The target is an ImmA/IrrE family metallo-endopeptidase from Akkermansia muciniphila, possibly a single domain of it, and the binder is a helical minibinder of 69 residues. All structures and outcomes here come from computed models of the complex, not from measurements.

Target sequence: MKILGRAQKIVQKYGTNDPKTILNMMNVIVVPCQLYGLRGIYKRIERNNFVFIDDSLDGLEETFVLGHELAHHVLHRGINRMFLEQCTYLKISPYENDADLFSVCLMAPYPTDIITCDSTIESVSKQIGVNHQLSQMYLFEVAKLYES

Starting design: MTRREGFERALRRLLRGEPKPVPPSEKEAVLADPIVRRAREEGDPDAYLAVALVNEGLMTLEEAREVLR

The starting design lies across the target's strands and neighbouring loops. In its first helix, Leu11, Leu14 and Leu15 cover a hydrophobic patch formed by the target's Val31, Ile45, Phe50 and Phe52, while Glu8 and Arg12 sit beside the target's Glu46. Binder residues Leu31, Arg40, Tyr48, Val51 and Asn55 gather around the target's Tyr36. In the fourth helix, Asp46 and Leu49 meet the target's Lys43, and Ala52 rests on its Cys33.

Each trial mutates the template, meaning the best design so far, and is compared with it.

## Trial 1: Position 40

Arg40 to Asn, in the binder's third helix, is predicted to be very harmful. The arginine hydrogen bonds to the backbone of the target's Tyr36, and with asparagine the binder has no reliable placement. Asparagine can also donate hydrogen bonds, but is probably too short to reach this loop.

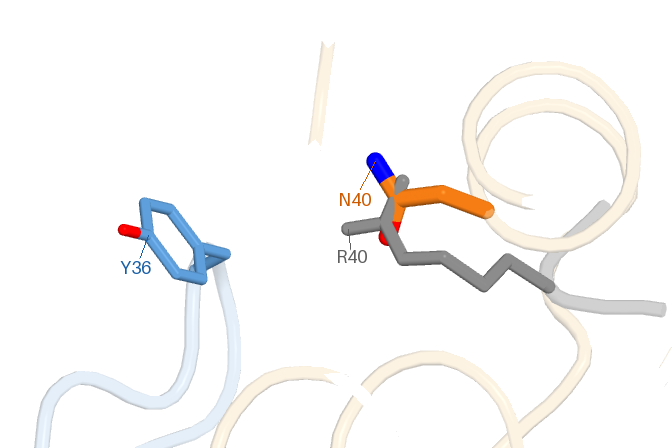
Arg40 to Asn beside the target's Tyr36, with the old side chain in gray, the new one in orange and target residues in blue. Each close-up shows one of several predicted models, with close polar atoms joined by dashes; the text follows the consensus of the predictions, so the two can differ.

## Trial 2: Positions 7 and 52

With Phe7 to Trp and Ala52 to Leu, the design is predicted to bind much worse. In the template, Phe7 of the first helix grazes the target's Ile45, and Ala52 fits against the target's Cys33. The variant yields no trustworthy complex. Both mutations add bulk, so crowding is plausible, but either could be responsible.

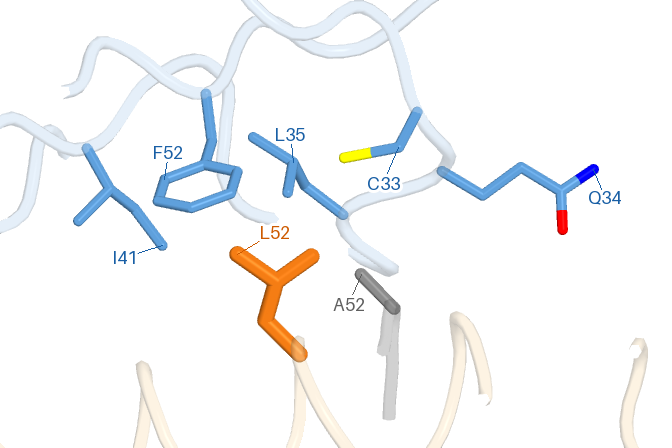
Ala52 to Leu, with the target's Cys33, Gln34, Leu35, Ile41 and Phe52.

## Trial 3: Position 27

Lys27 to Arg, in the second helix, is predicted to be helpful. The lysine only brushes the target's Tyr36, and the arginine lightly touches both Tyr36 and Gln34. Meanwhile, the binder's Asn55 loses its hydrogen bond to Tyr36. Arginine's broad guanidinium group may suit this loop, though such faint contacts do not really explain the gain. Arg27 joins the template.

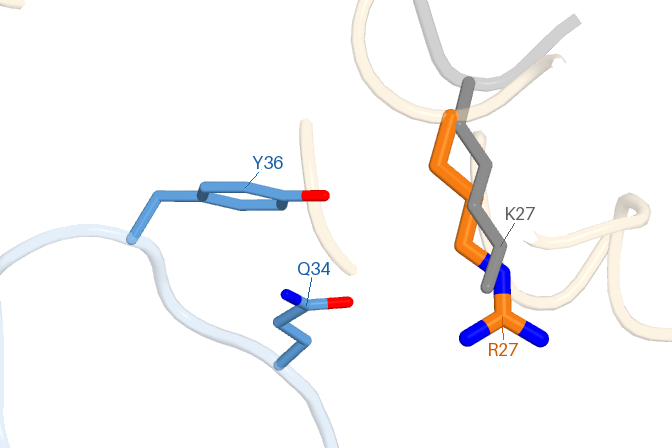
Lys27 to Arg near the target's Gln34 and Tyr36.

## Trial 4: Positions 28 and 44

Glu28 to Val together with Asp44 to Ile is predicted to be very harmful. Glu28, in the second helix, lies against the target's Tyr36, while Asp44, in the loop before the fourth helix, has no consistent partner on the target. The variant cannot be docked with confidence. Valine may fall short of Tyr36, or isoleucine may disturb the binder's loop, and the trial cannot separate the two.

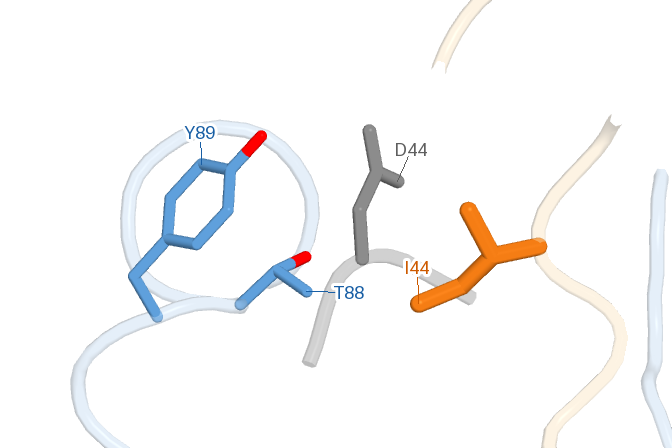
Asp44 to Ile near the target's Thr88 and Tyr89, with the variant laid onto the template's pose.

## Trial 5: Position 55

Changing Asn55 to Tyr in the fourth helix gives a design predicted to bind far worse. The asparagine sits just within reach of the target's Tyr36. The tyrosine instead contacts the target's Ile45, and the binder takes a different pose. This suggests that the large ring is poorly accommodated in the original arrangement.

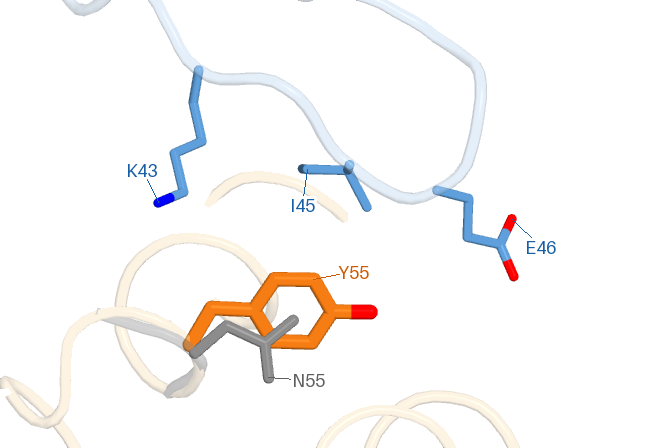
Asn55 to Tyr, with the target's Lys43, Ile45 and Glu46 and the old binder laid onto the new pose.

## Trial 6: Position 8

With Glu8 to Lys in the first helix, the design is predicted to bind better. The glutamate leans on the target's Ile45 and Glu46, putting negative charges close together. Lysine keeps that packing and forms a salt bridge with Glu46, and the binder's Phe7 gains contact with the target's Lys43. Turning repulsion into attraction is the likely benefit. Lys8 is carried forward alongside Arg27.

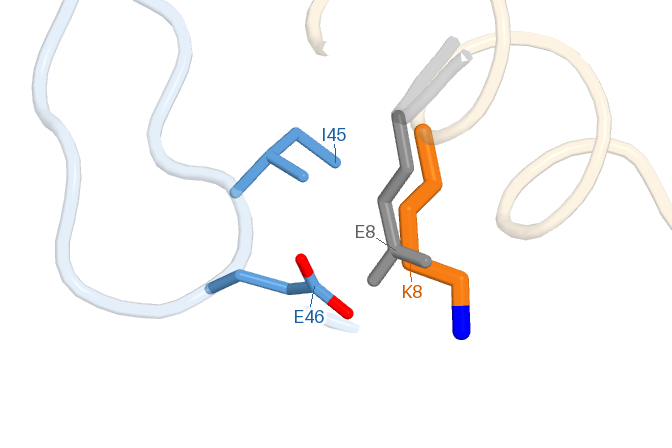
Glu8 to Lys beside the target's Ile45 and Glu46.

## Trial 7: Positions 12 and 40

The pairing of Arg12 to Leu with Arg40 to Gln is predicted to be harmful. Arg12 forms a salt bridge with the target's Glu46, whereas leucine finds no lasting contact. Gln40 merely skims the target's Tyr36, without the arginine's hydrogen bond to its backbone. Each mutation removes a polar link, so both may contribute.

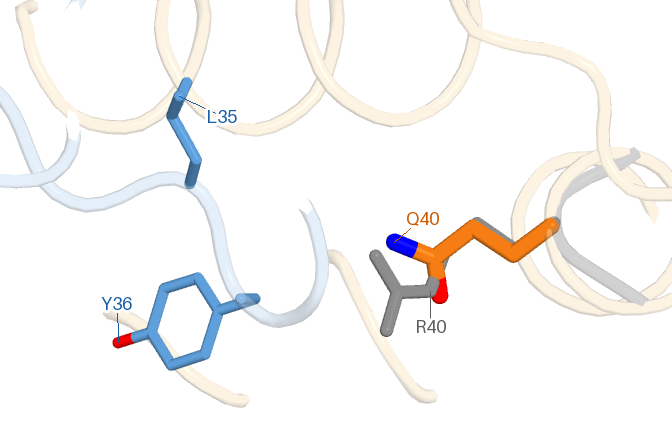
Arg40 to Gln, with the target's Leu35 and Tyr36.

## Trial 8: Position 15

Leu15 to Asn, in the first helix, is predicted to be severely harmful. The leucine rests on the target's Asn48 and Phe50, and without it the model finds no dependable binding arrangement. Asparagine is similar in size but polar, and probably makes a poor cover for the phenylalanine ring.

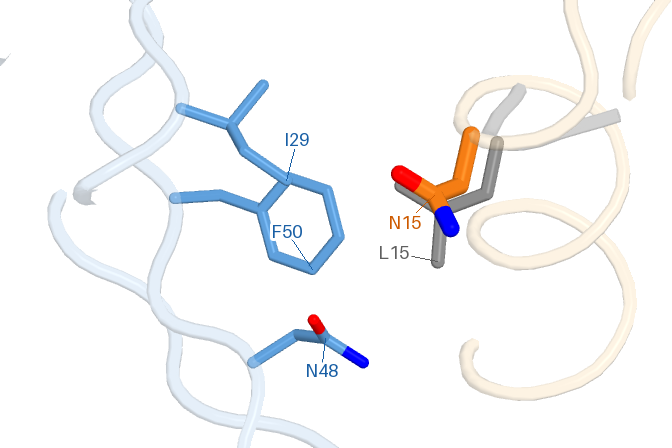
Leu15 to Asn near the target's Ile29, Asn48 and Phe50, with the variant laid onto the template's pose.

## Trial 9: Positions 40 and 46

A variant carrying Arg40 to Leu and Asp46 to Glu is predicted to bind much worse. In the template, Arg40 bonds to the backbone of the target's Tyr36, and Asp46 forms a salt bridge with the target's Lys43. The variant's position on the target is uncertain. Leucine's side chain cannot hydrogen bond, which fits the other losses at position 40. Glutamate keeps the charge with a longer reach, and its own effect is unknown.

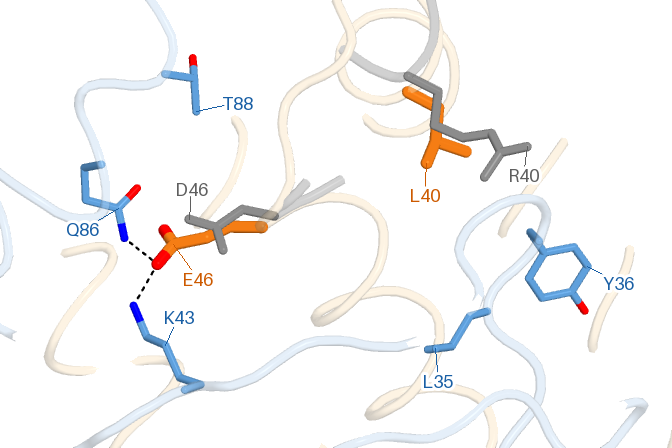
Asp46 to Glu and Arg40 to Leu, with the target's Leu35, Tyr36, Lys43, Gln86 and Thr88.

## Trial 10: Position 11

Leu11 to Gln, in the first helix, is predicted to be harmless, leaving the design about level with the template. The leucine contacts the target's Ile45, Phe50 and Phe52. Glutamine gives up Phe52, keeps the others and hydrogen bonds to the target's Asn48.

Nearby, the binder's Phe7 gains contact with the target's Ile45 as Lys8 loses it, and both Lys8 and Arg12 lose their salt bridges to the target's Glu46. Gains and losses appear to cancel, and the template keeps Leu11.

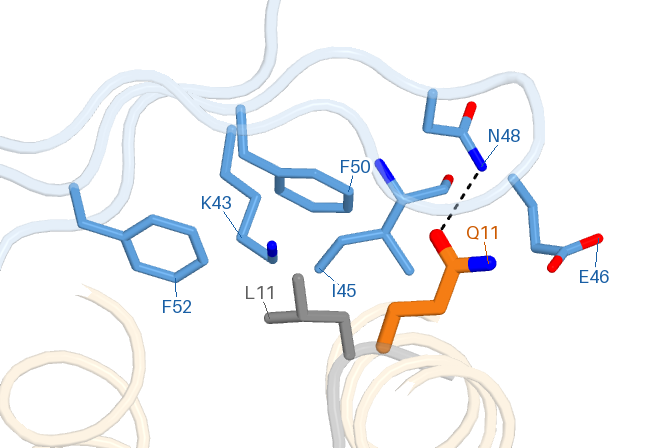
Leu11 to Gln among the target's Lys43, Ile45, Glu46, Asn48, Phe50 and Phe52.

## Trial 11: Position 46

On its own, Asp46 to Gln is predicted to be harmful. The aspartate's salt bridge with the target's Lys43 disappears. In a changed pose, the glutamine lies against the target's Gln34 and hydrogen bonds to its backbone. The charge pair therefore seems to help hold the fourth helix in place.

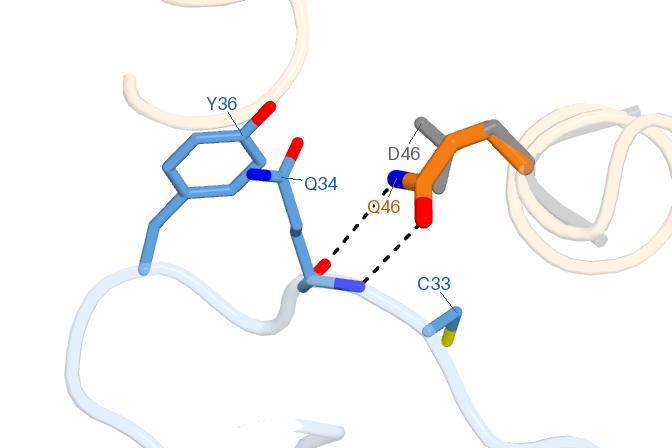
Asp46 to Gln, with the target's Cys33, Gln34 and Tyr36 and the old binder laid onto the new pose.

## Trial 12: Position 15

After Leu15 to Tyr, the design is predicted to bind far worse. Leucine's packing against the target's Asn48 and Phe50 gives way to a complex that cannot be modelled reliably. Tyrosine offers ample nonpolar surface, so shape may matter here as well as polarity.

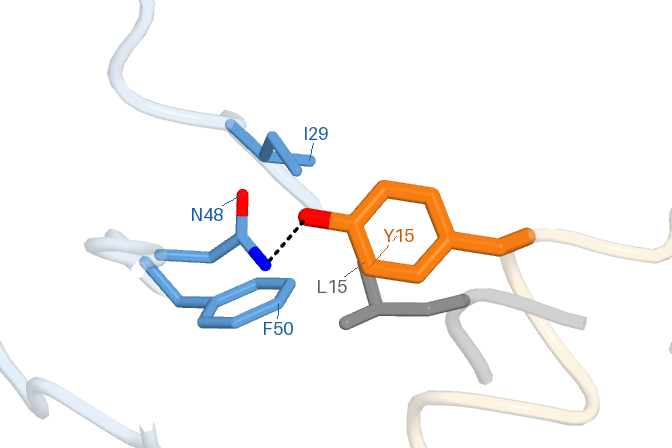
Leu15 to Tyr near the target's Ile29, Asn48 and Phe50.

## Trial 13: Position 15

Leu15 to His is predicted to be very harmful. Once more, no convincing pose emerges when the leucine over the target's Asn48 and Phe50 is replaced. Asparagine, tyrosine and histidine all carry flat groups with polar atoms, which suggests that this spot prefers a compact aliphatic side chain in the present template.

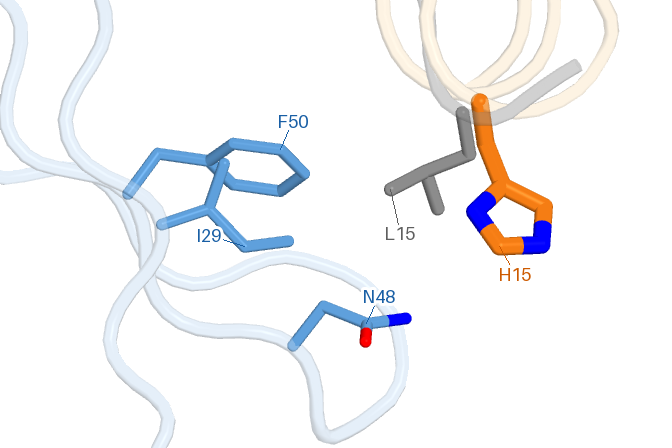
Leu15 to His near the target's Ile29, Asn48 and Phe50, with the variant laid onto the template's pose.

## Trial 14: Position 31

The second-helix mutation Leu31 to Phe is predicted to bind much worse than the template. Both side chains press on the target's Tyr36. The binder's Asn55 regains its hydrogen bond to that tyrosine, but Ala52 comes away from the target's Cys33. The larger ring may nudge the fourth helix, although these modest changes do not fully account for so large a loss.

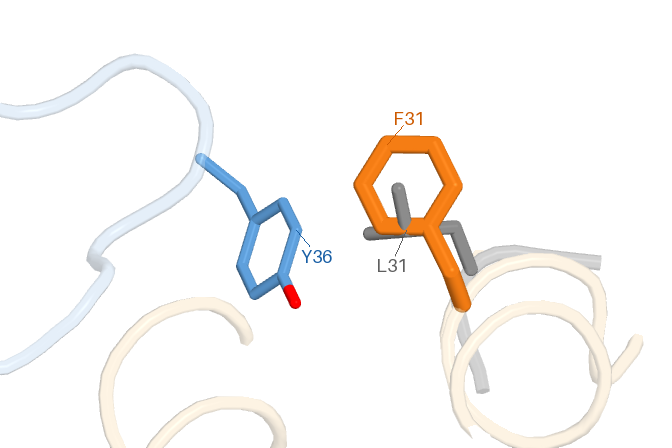
Leu31 to Phe against the target's Tyr36.

## Trial 15: Positions 14 and 52

Combining Leu14 to Ile with Ala52 to Ser is predicted to be strongly harmful. In the template, Leu14 contacts the target's Phe50, and isoleucine extends this to Val31 and Phe52. Ser52 trades alanine's packing on the target's Cys33 for a hydrogen bond to the backbone of its Gln34. The binder's Asn55 also packs against and hydrogen bonds to the target's Tyr36.

These added contacts do not explain the outcome. Isoleucine and serine both favor helices less than the residues they replace, but neither is tested alone.

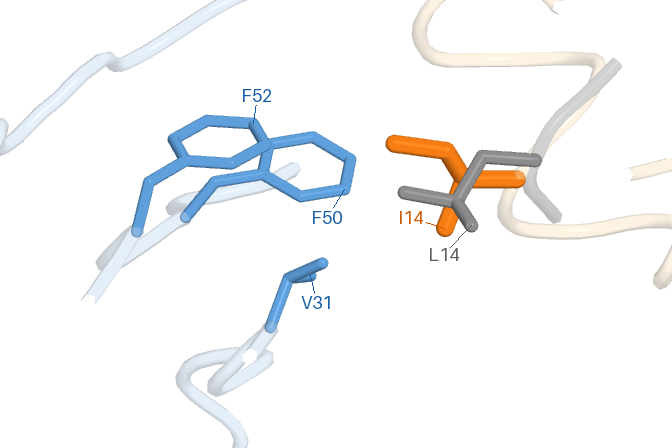
Leu14 to Ile, with the target's Val31, Phe50 and Phe52.

## Trial 16: Positions 11 and 45

With Leu11 to Glu and Pro45 to Lys, the design is predicted to bind better. Leu11 packs against the target's Ile45, Phe50 and Phe52. Glutamate keeps Ile45 and Phe50 and reaches into the adjoining target loop, contacting Glu46 and Arg47. It hydrogen bonds to the backbone of Glu46, Arg47 and Asn48, and to the Asn48 side chain. Backbone NH groups suit a carboxylate, which may offset the nearby negative charge of Glu46.

Pro45, at the start of the binder's fourth helix, has only glancing contact with the target's Leu38, Ile41 and Tyr89. Lysine packs against the target's Thr88 and Leu90 and forms a salt bridge with its Glu96. It also makes a backbone-to-backbone hydrogen bond with Thr88, plausibly using the NH that proline lacks.

The preceding binder loop engages too: Gly43 forms a backbone-to-backbone hydrogen bond with the target's Leu90, and Asp44 rests on its Tyr89. In the first helix, Phe7 gains contact with the target's Ile45 as Lys8 loses it, and Leu15 leaves the target's Phe50. Neither mutation can be credited alone, and both are kept.

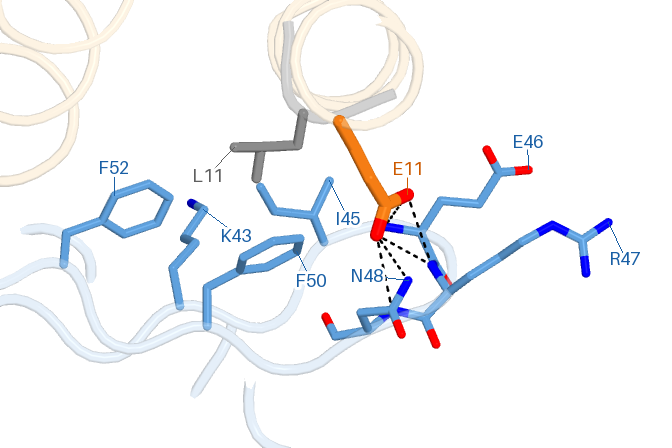
Leu11 to Glu among the target's Lys43, Ile45, Glu46, Arg47, Asn48, Phe50 and Phe52.

## What this target wants from a binder

The best design overall comes from trial 16 and carries Glu8 to Lys, Leu11 to Glu, Lys27 to Arg and Pro45 to Lys. It is predicted to bind far better than the starting design, with a confidently modelled interface.

Final design: MTRREGFKRAERRLLRGEPKPVPPSEREAVLADPIVRRAREEGDKDAYLAVALVNEGLMTLEEAREVLR

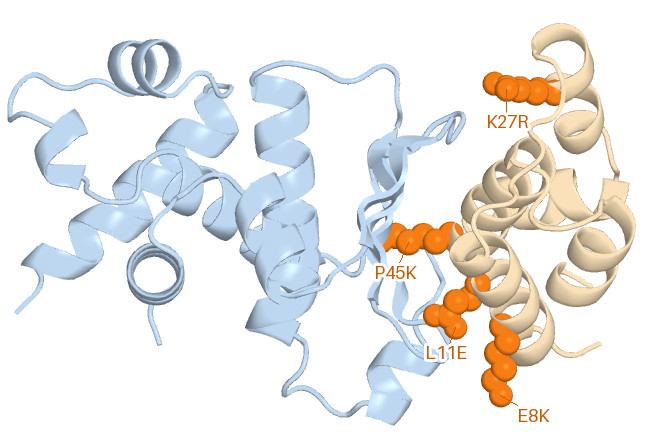
The final complex, with the target in pale blue, the binder in pale orange and the side chains that differ from the start as orange spheres.

Along the binder's first helix, the predictions favor positive residues at positions 8 and 12, facing the target's Glu46. In the final model, Arg12 supplies the salt bridge and Lys8 only packs. Leu14 covers the target's Val31 and Phe50, and position 11 accepts a long polar side chain that can hydrogen bond to the loop around the target's Asn48. Leucine is the safest choice at position 15, although its contact with Phe50 is absent from the final model.

Around the target's Tyr36, the predictions favor Arg40 for the backbone hydrogen bond, Leu31 for packing and Arg27, which finally bonds to the target's Gln34. The binder's Tyr48, Leu49 and Val51 provide further packing but are never varied, and the small Ala52 sits on the target's Cys33. The favored design also pairs Asp46 with the target's Lys43, and Lys45 with its Glu96, while binder residues 43 to 45 lie along the target's Thr88 to Leu90.

The predictions argue against shortening Arg40, neutralizing Asp46, putting polar or aromatic residues at position 15, and adding aromatic bulk at positions 31 or 55.